Nanobody designs against a phosphopantetheine-binding protein

The target, a phosphopantetheine-binding protein from Actinomycetes: MLKITEVRAAVVAEIEALLLEEDEDTAQVRGTARLHDIGLNSLMLARLIVQLEGVVGGDPFVAGLAEIADVRTVDDLVAAYERVAGALGVPVGSPS

The starting nanobody, numbered sequentially along its chain: QVQLQESGGGTVQPGGSLKLSCSAAPEPGSSIAAMGWFRQAPGQEREFVAGIIFRYGFTYYADSVKGRFTISRDNAMNAVYLQMNSVKAEDTAVYYCAALVVYRRGGRTTGLDYWGQGTQVTVSS

Structure prediction before any mutation:
Amino acid sequence: MLKITEVRAAVVAEIEALLLEEDEDTAQVRGTARLHDIGLNSLMLARLIVQLEGVVGGDPFVAGLAEIADVRTVDDLVAAYERVAGALGVPVGSPS
Amino acid sequence: QVQLQESGGGTVQPGGSLKLSCSAAPEPGSSIAAMGWFRQAPGQEREFVAGIIFRYGFTYYADSVKGRFTISRDNAMNAVYLQMNSVKAEDTAVYYCAALVVYRRGGRTTGLDYWGQGTQVTVSS
């Protein structure tokens, strides 16, 4: 569904949408930013995961490709979903 | 349509303990993805306290309550508990239970937030 090269943009866009909905500053959502520092609580994280599962086509934590307890930054979240995009047969550089 | 039933609020002395409970009855064809607790003191914005993501058993706490509060769930029910220990005056607030409920219709997934009516916690000496 989503190409691996599109995953970062999708993750950042979904985070920004959640922060805007909560009237939080969308001060640049950077890869090194810690999720809790940019205002994501666990219910927002749960909503983000539900939304990203629909966009990417899988859940990396159920698939055992990443551990949710190890996800601390935006980069960590992006990497988890890049793994699920790759594992679902969406090879790097090959859309088919 | 999803109703959240809160209980356990009351008055407690500083340094004391209190346990809040919240249960949910989701509709057929829906499931609860996460539940949590928020609080609002007079003149303050509602703030997150603690939450749990059901699929992973992952818990998360506001910095102000870490080490003092514990969220847990009943494995057999859609219920969560907030164990409040070492309470402080600043913990005085109305505590709201919240749930993220997921609906799946025609291959589409939708999440909706539901809120309880709130239960008062008062920390007074």
């Amino acid at each position: 569904m989503l190409k691996i090269t599109e995953v970062r943009a999708a993750v950042v866009a979904e985070i920004e949408a959640l922060l805007l909905e909560e009237d939080e500053d969308t001060a640049q959502v950077r890869g090194t930013a810690r999720l809790h520092d940019i205002g994501l609580n666990s219910l927002m994280l749960a909503r983000l995961i539900v939304q990203l599962e629909g966009v990417v086509g899988g859940d990396p934590f159920v698939a055992g490709l990443a551990e949710i307890a190890d996800v601390r930054t935006v980069d960590d979240l992006v990497a988890a979903y890049e793994r699920v995009a790759g594992a679902l047969g969406v090879p790097v550089g090959s859309p088919s | 349509q999803v109703q959240l039933q809160e209980s356990g609020g009351g008055t407690v002395q500083p340094g004391g303990s209190l346990k809040l409970s919240c249960s949910a009855a989701p509709e057929p064809g829906s499931s609860i993805a996460a539940m949590g607790w928020f609080r609002q003191a007079p003149g303050q914005e509602r703030e997150f306290v603690a939450g749990i993501i059901f699929r992973y058993g992952f818990t998360y706490y506001a910095d102000s309550v870490k080490g003092r509060f514990t969220i847990s769930r009943d494995n057999a029910m859609n219920a969560v508990y907030l164990q409040m220990n070492s309470v402080k005056a600043e913990d005085t607030a109305v505590y709201y239970c919240a749930a993220l409920v997921v609906y799946r219709r025609g291959g589409r997934t939708t999440g909706l937030d539901y809120w309880g009516q709130g239960t008062q916690v008062t920390v007074s000496s």

All structures and effects described here come from computational predictions of the binding interface, not from measurements.

1. The first swap is Y60H, in the binder's CDR2, where the tyrosine rests against target H36, N41 and S42. Following Y60H, the complex shows improved predicted binding. The histidine only grazes those residues and target L40, so the gain does not come from added contact; a smaller ring may simply fit more comfortably. This design becomes the parent for the next swaps.

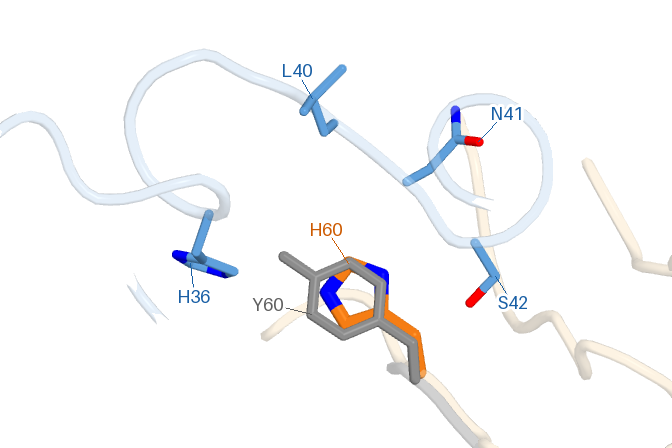
Y60H beside target H36, L40, N41 and S42, with the old side chain gray, the new one orange and target residues blue. The close-ups each come from a single predicted structure, whose polar contacts are dashed; a bond that most other predictions lack is treated as absent in the text.

2. Y56R+H60N changes two CDR2 residues. Y56 lies against target I49, D59, F61 and I68 and hydrogen-bonds to D59, while H60 makes only glancing contacts. If tested, this design should come out far behind the parent. No reliable binding pose emerges. Losing the tyrosine's many contacts is a plausible cause, but the pair alone cannot show which swap is responsible.

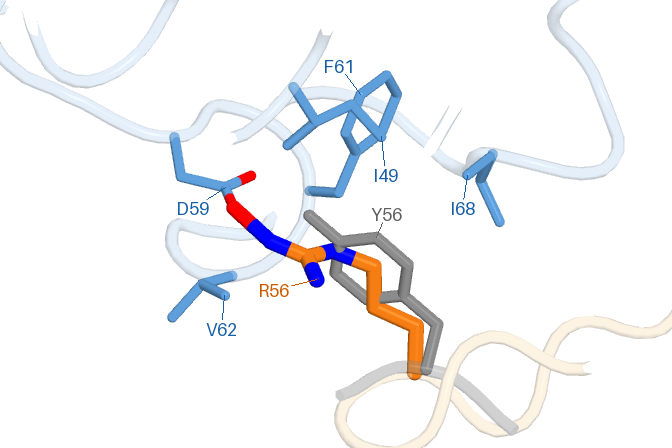
Y56R near target I49, D59, F61, V62 and I68.

3. A33Y replaces a CDR1 alanine that has no consistent contact with the target. It appears to impair modelled binding severely. The tyrosine reaches target A46 and V50, and binder H60 settles against target S42. These added contacts do not explain the loss, though the large ring may crowd the neighboring loops.

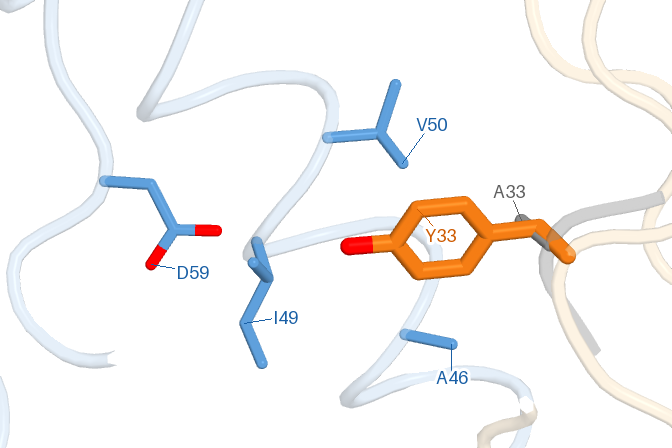
A33Y near target A46, I49, V50 and D59.

4. H60Y+D113T restores the tyrosine at the lightly touching position 60 and replaces a CDR3 aspartate that forms a salt bridge with target R47. If both are introduced, binding is expected to weaken. Y60 meets target S42, while the uncharged T113 only brushes R47. Undoing the first design's gain could account for this, so the lost salt bridge need not be the cause.

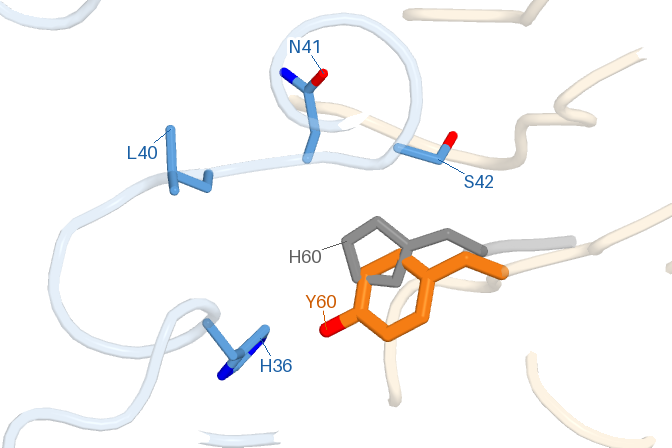
H60Y near target H36, L40, N41 and S42.

5. Y56F removes only the hydroxyl from the tyrosine that contacts target I49, D59, F61 and I68. Following this swap, predicted binding is reduced. The ring keeps F61 and I68 but loses I49 and D59, hydrogen bond included. Binder R55 also lets go of target E53 and V62, although binder H60 gains contact with target S42. The hydroxyl probably helps hold this stretch of CDR2 in place.

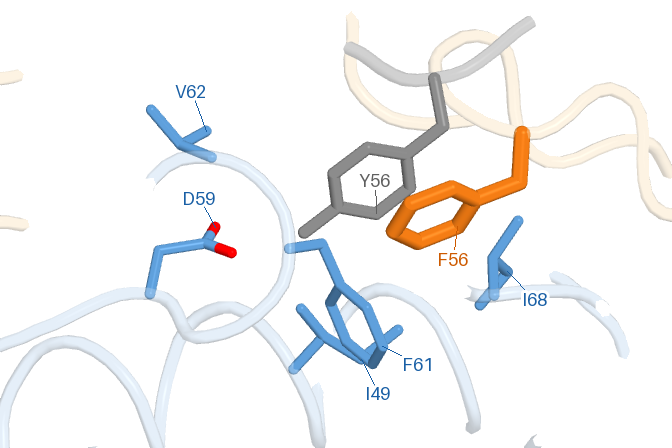
Y56F near target I49, D59, F61, V62 and I68.

6. A98I+D113E enlarges two CDR3 residues: A98, which skims target L43, and D113, which pairs with target R47. This variant is predicted to be a weaker binder than the parent. Yet I98 presses against L43 and E113 keeps the salt bridge. Binder G51 and H60 also gain backbone hydrogen bonds to target S42, and binder F58 reaches target L45. The contacts leave the loss unexplained, a reminder that more contact need not mean a better fit.

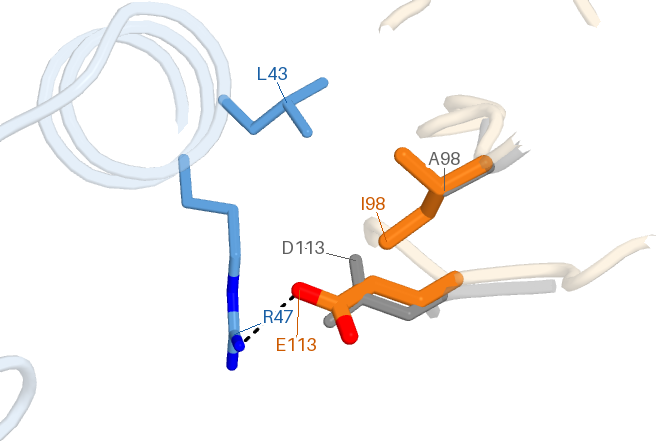
A98I and D113E near target L43 and R47.

7. I52Q+A98F alters a CDR2 isoleucine that just reaches target S42 and the alanine at the edge of target L43. Following these swaps, the complex shows greatly impaired binding in the prediction, with no dependable pose. Glutamine might disturb the nanobody's own hydrophobic packing, or phenylalanine might be too large beside L43; their effects cannot be separated.

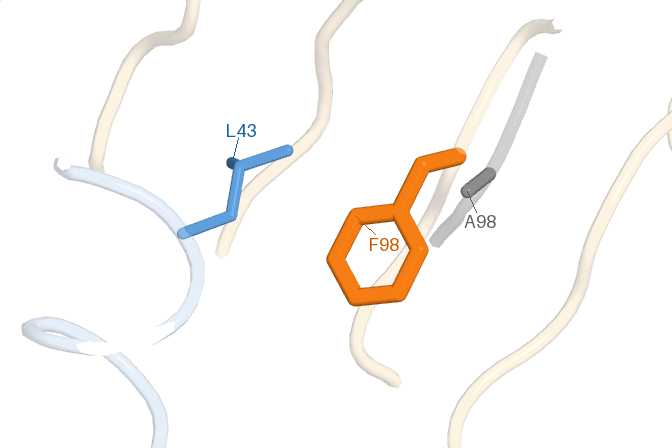
A98F near target L43.

8. Y56L puts a branched aliphatic side chain in place of the ring lying among target I49, D59, F61 and I68. If tested, it should fall well behind the parent. The model finds no convincing pose. Since phenylalanine costs less, hydrophobicity alone seems insufficient here, and the flat ring's shape and reach probably matter.

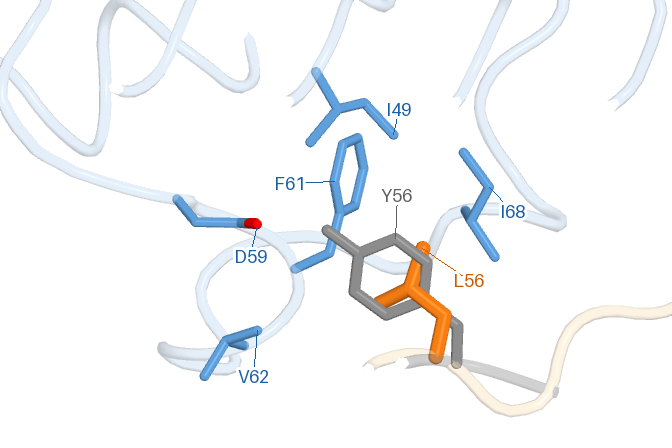
Y56L near target I49, D59, F61, V62 and I68.

9. Y56R now replaces the same tyrosine, with its hydrophobic contacts and hydrogen bond to target D59, while H60 stays. It appears to damage predicted binding badly, and the complex has no settled pose. Arginine could in principle pair with D59, but it probably suits the surrounding nonpolar surface poorly. This swap alone is enough to account for design 2.

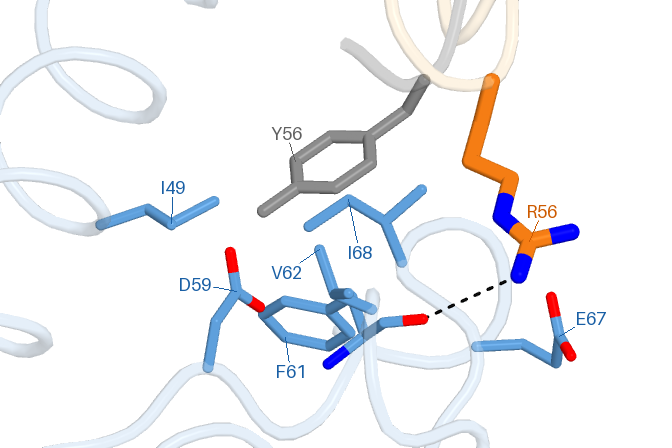
Y56R near target I49, D59, F61, V62, E67 and I68.

10. H60Y+D113E exchanges the histidine near target S42 for tyrosine and lengthens the acidic partner of target R47. With both introduced, binding is expected to weaken. Y60 regains target H36, N41 and S42. E113 keeps the salt bridge but comes close to target E22, a like charge. Either that repulsion or the tyrosine's return could be responsible.

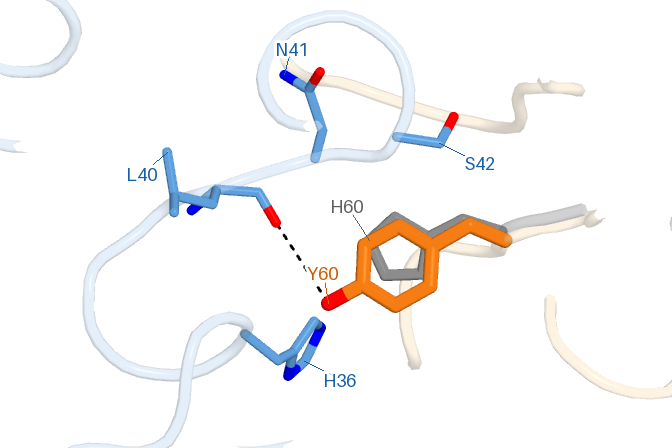
H60Y near target H36, L40, N41 and S42.

11. D113E alone adds one methylene to the side chain bridging to target R47. Following it, computed binding is essentially unaltered, and the parent stays. The glutamate sits near target E22 and here loses the salt bridge, at no evident cost. This points toward H60Y as the liability in design 10, and A98I in design 6.

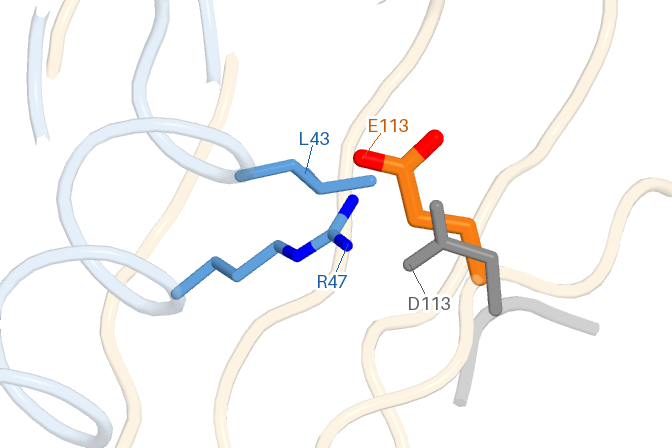
D113E near target L43 and R47.

12. I53R changes a CDR2 isoleucine that sits against target S42, L45 and A46. The variant is predicted to be a much weaker binder than the parent, and it cannot be placed on the target with confidence. A long, charged side chain is probably a poor match for this close, largely nonpolar helix surface.

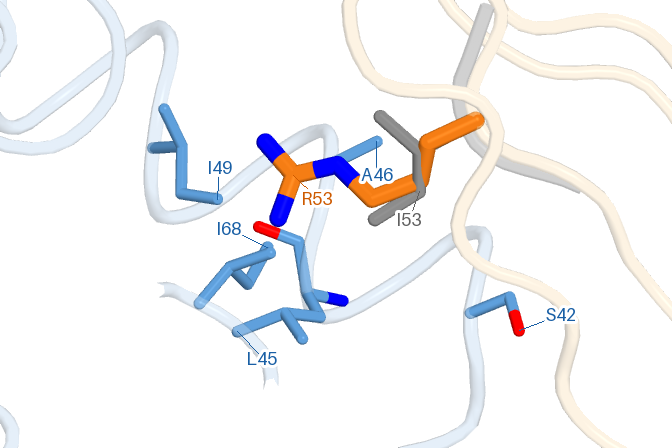
I53R laid onto the parent's pose, near target S42, L45, A46, I49 and I68.

13. R55W+H60N replaces the histidine near target S42 along with a CDR2 arginine that forms salt bridges with target E53 and D59 and touches V62. Following these swaps, the complex shows sharply impaired predicted binding. No trustworthy pose remains. Tryptophan cannot pair with the two acids, a likely cause, though H60N may also contribute.

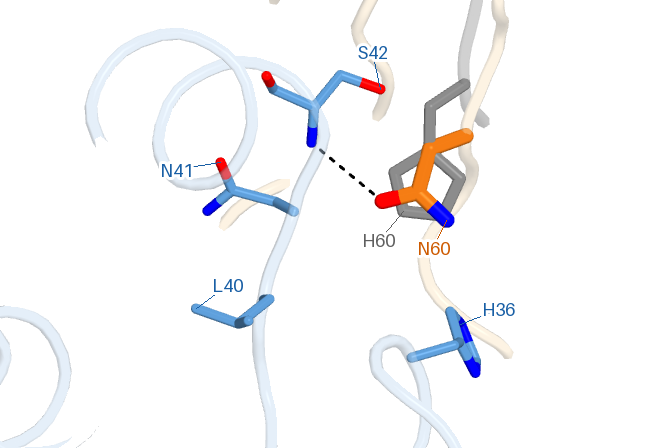
H60N near target H36, L40, N41 and S42.

14. G111M adds a side chain to a CDR3 glycine that has no steady target contact in the parent. If tested, it should come out far ahead of the parent. The methionine lies across target R47, V50 and Q51. Its flexible, nonpolar chain probably covers unused helix surface, including the valine and the aliphatic stems of the two polar residues. This design, carrying Y60H+G111M, becomes the parent.

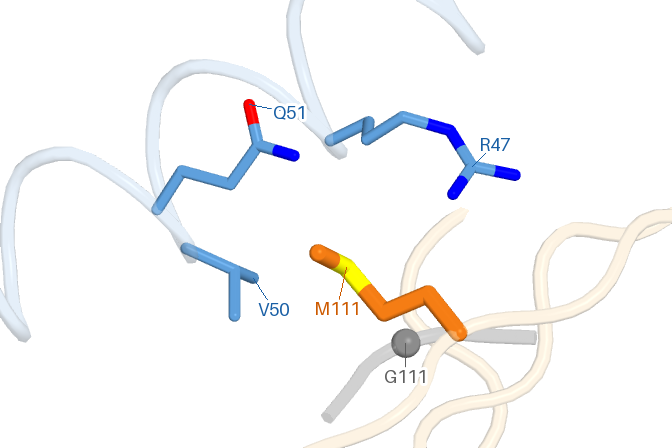
G111M near target R47, V50 and Q51.

15. R55N shortens and neutralizes the arginine that engages target E53, D59 and V62. It appears to impair modelled binding heavily. The asparagine makes no lasting target contact, and binder F38 loses target N41, although binder I53 gains target S42. Together with design 13, this suggests that the acidic pair needs a long, positively charged partner.

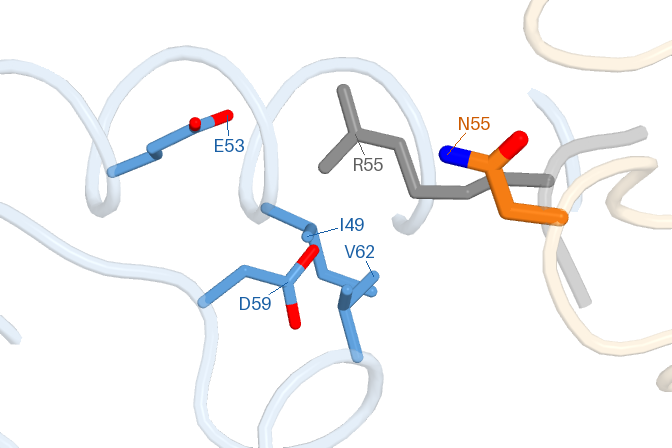
R55N near target I49, E53, D59 and V62.

16. L100F enlarges a CDR3 leucine nestled against target A46 and R47. If it is introduced, binding is expected to weaken greatly. The phenylalanine touches the same two residues and binder I53 gains target S42, but binder M111 loses target R47. The rigid ring may be too bulky here and may displace the methionine.

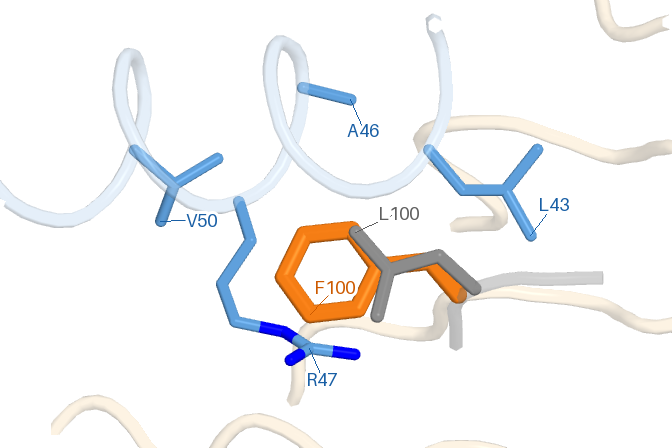
L100F near target L43, A46, R47 and V50.

17. D113K reverses the charge of the aspartate that pairs with target R47 and lies near target E22. Following the swap, predicted binding is about the same, and the parent is kept. The lysine gives up the salt bridge and touches target L43. Relief of repulsion from E22 may offset the loss, but with glutamate also tolerated, the bridge itself seems dispensable.

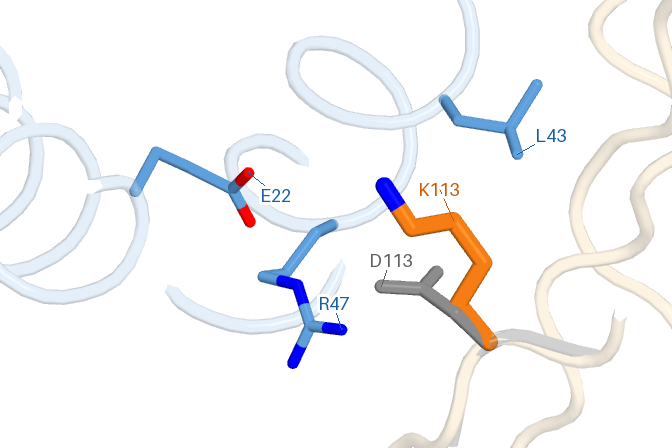
D113K near target E22, L43 and R47.

18. G57N+T59A changes two CDR2 residues, neither in regular contact with the target. The variant is predicted to be a stronger binder than the parent. The new residues also stay clear of the target, but the binder's G51 backbone and H60 now hydrogen-bond to target S42. The effect is probably indirect, through the loop's shape, and neither swap can be credited alone. Both are carried into the new parent.

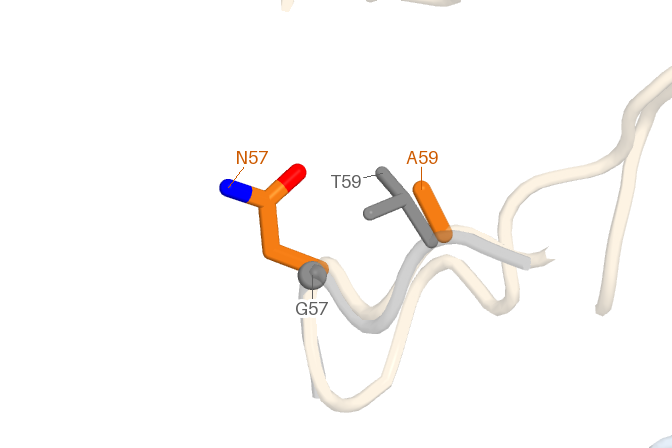
G57N and T59A, with no target residue close enough to be drawn.

19. I53K+Y56T replaces the isoleucine against target L45 and A46 and the tyrosine against target I49, D59, F61 and I68. Following these swaps, the complex shows far poorer predicted binding, with no credible pose. Either could suffice, since one puts charge on a nonpolar surface, as in design 12, and the other removes the ring, as in design 8.

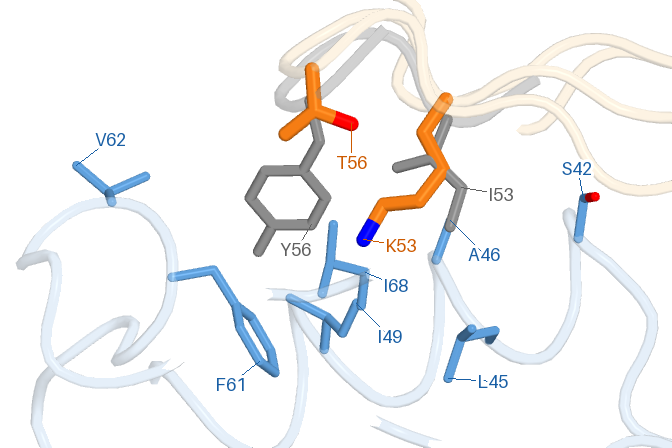
I53K and Y56T laid onto the parent's pose, near target S42, L45, A46, I49, F61, V62 and I68.

The best design overall is design 18, carrying Y60H+G111M+G57N+T59A. Its interface is modelled with confidence, and it is predicted to bind far better than the starting nanobody.

Its sequence: QVQLQESGGGTVQPGGSLKLSCSAAPEPGSSIAAMGWFRQAPGQEREFVAGIIFRYNFAHYADSVKGRFTISRDNAMNAVYLQMNSVKAEDTAVYYCAALVVYRRGGRTTMLDYWGQGTQVTVSS

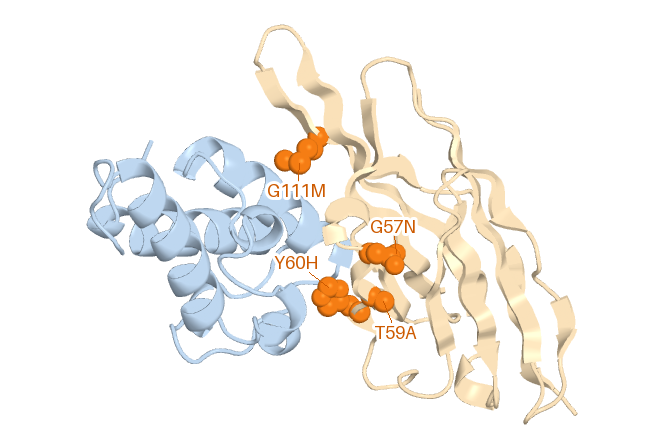
The final complex, with the target pale blue, the binder pale orange and the side chains that differ from the start as orange spheres.

The predictions favor a binder anchored by CDR2. Position 53 suits a nonpolar residue such as isoleucine against target L45 and A46. Position 55 calls for arginine to reach target E53 and D59. Position 56 favors tyrosine, with its ring against target I49, F61 and I68 and its hydroxyl bonded to D59. Histidine is preferred to tyrosine at 60, near target S42, and N57 with A59 seems to help indirectly.

In CDR3, the predictions favor leucine at 100 against target A46 and R47, and methionine at 111 across target R47, V50 and Q51, the swap behind the largest predicted gain. Position 113 tolerates either charge. Binder A34, F38, F48 and F58 add contacts with target N41, S42, L43, I68 and A69, though none was varied.

The changes to avoid, by these predictions, are positive charge at binder position 53, loss of the arginine at 55, loss of the ring or hydroxyl at 56, and extra bulk at 33, 100 and probably 98.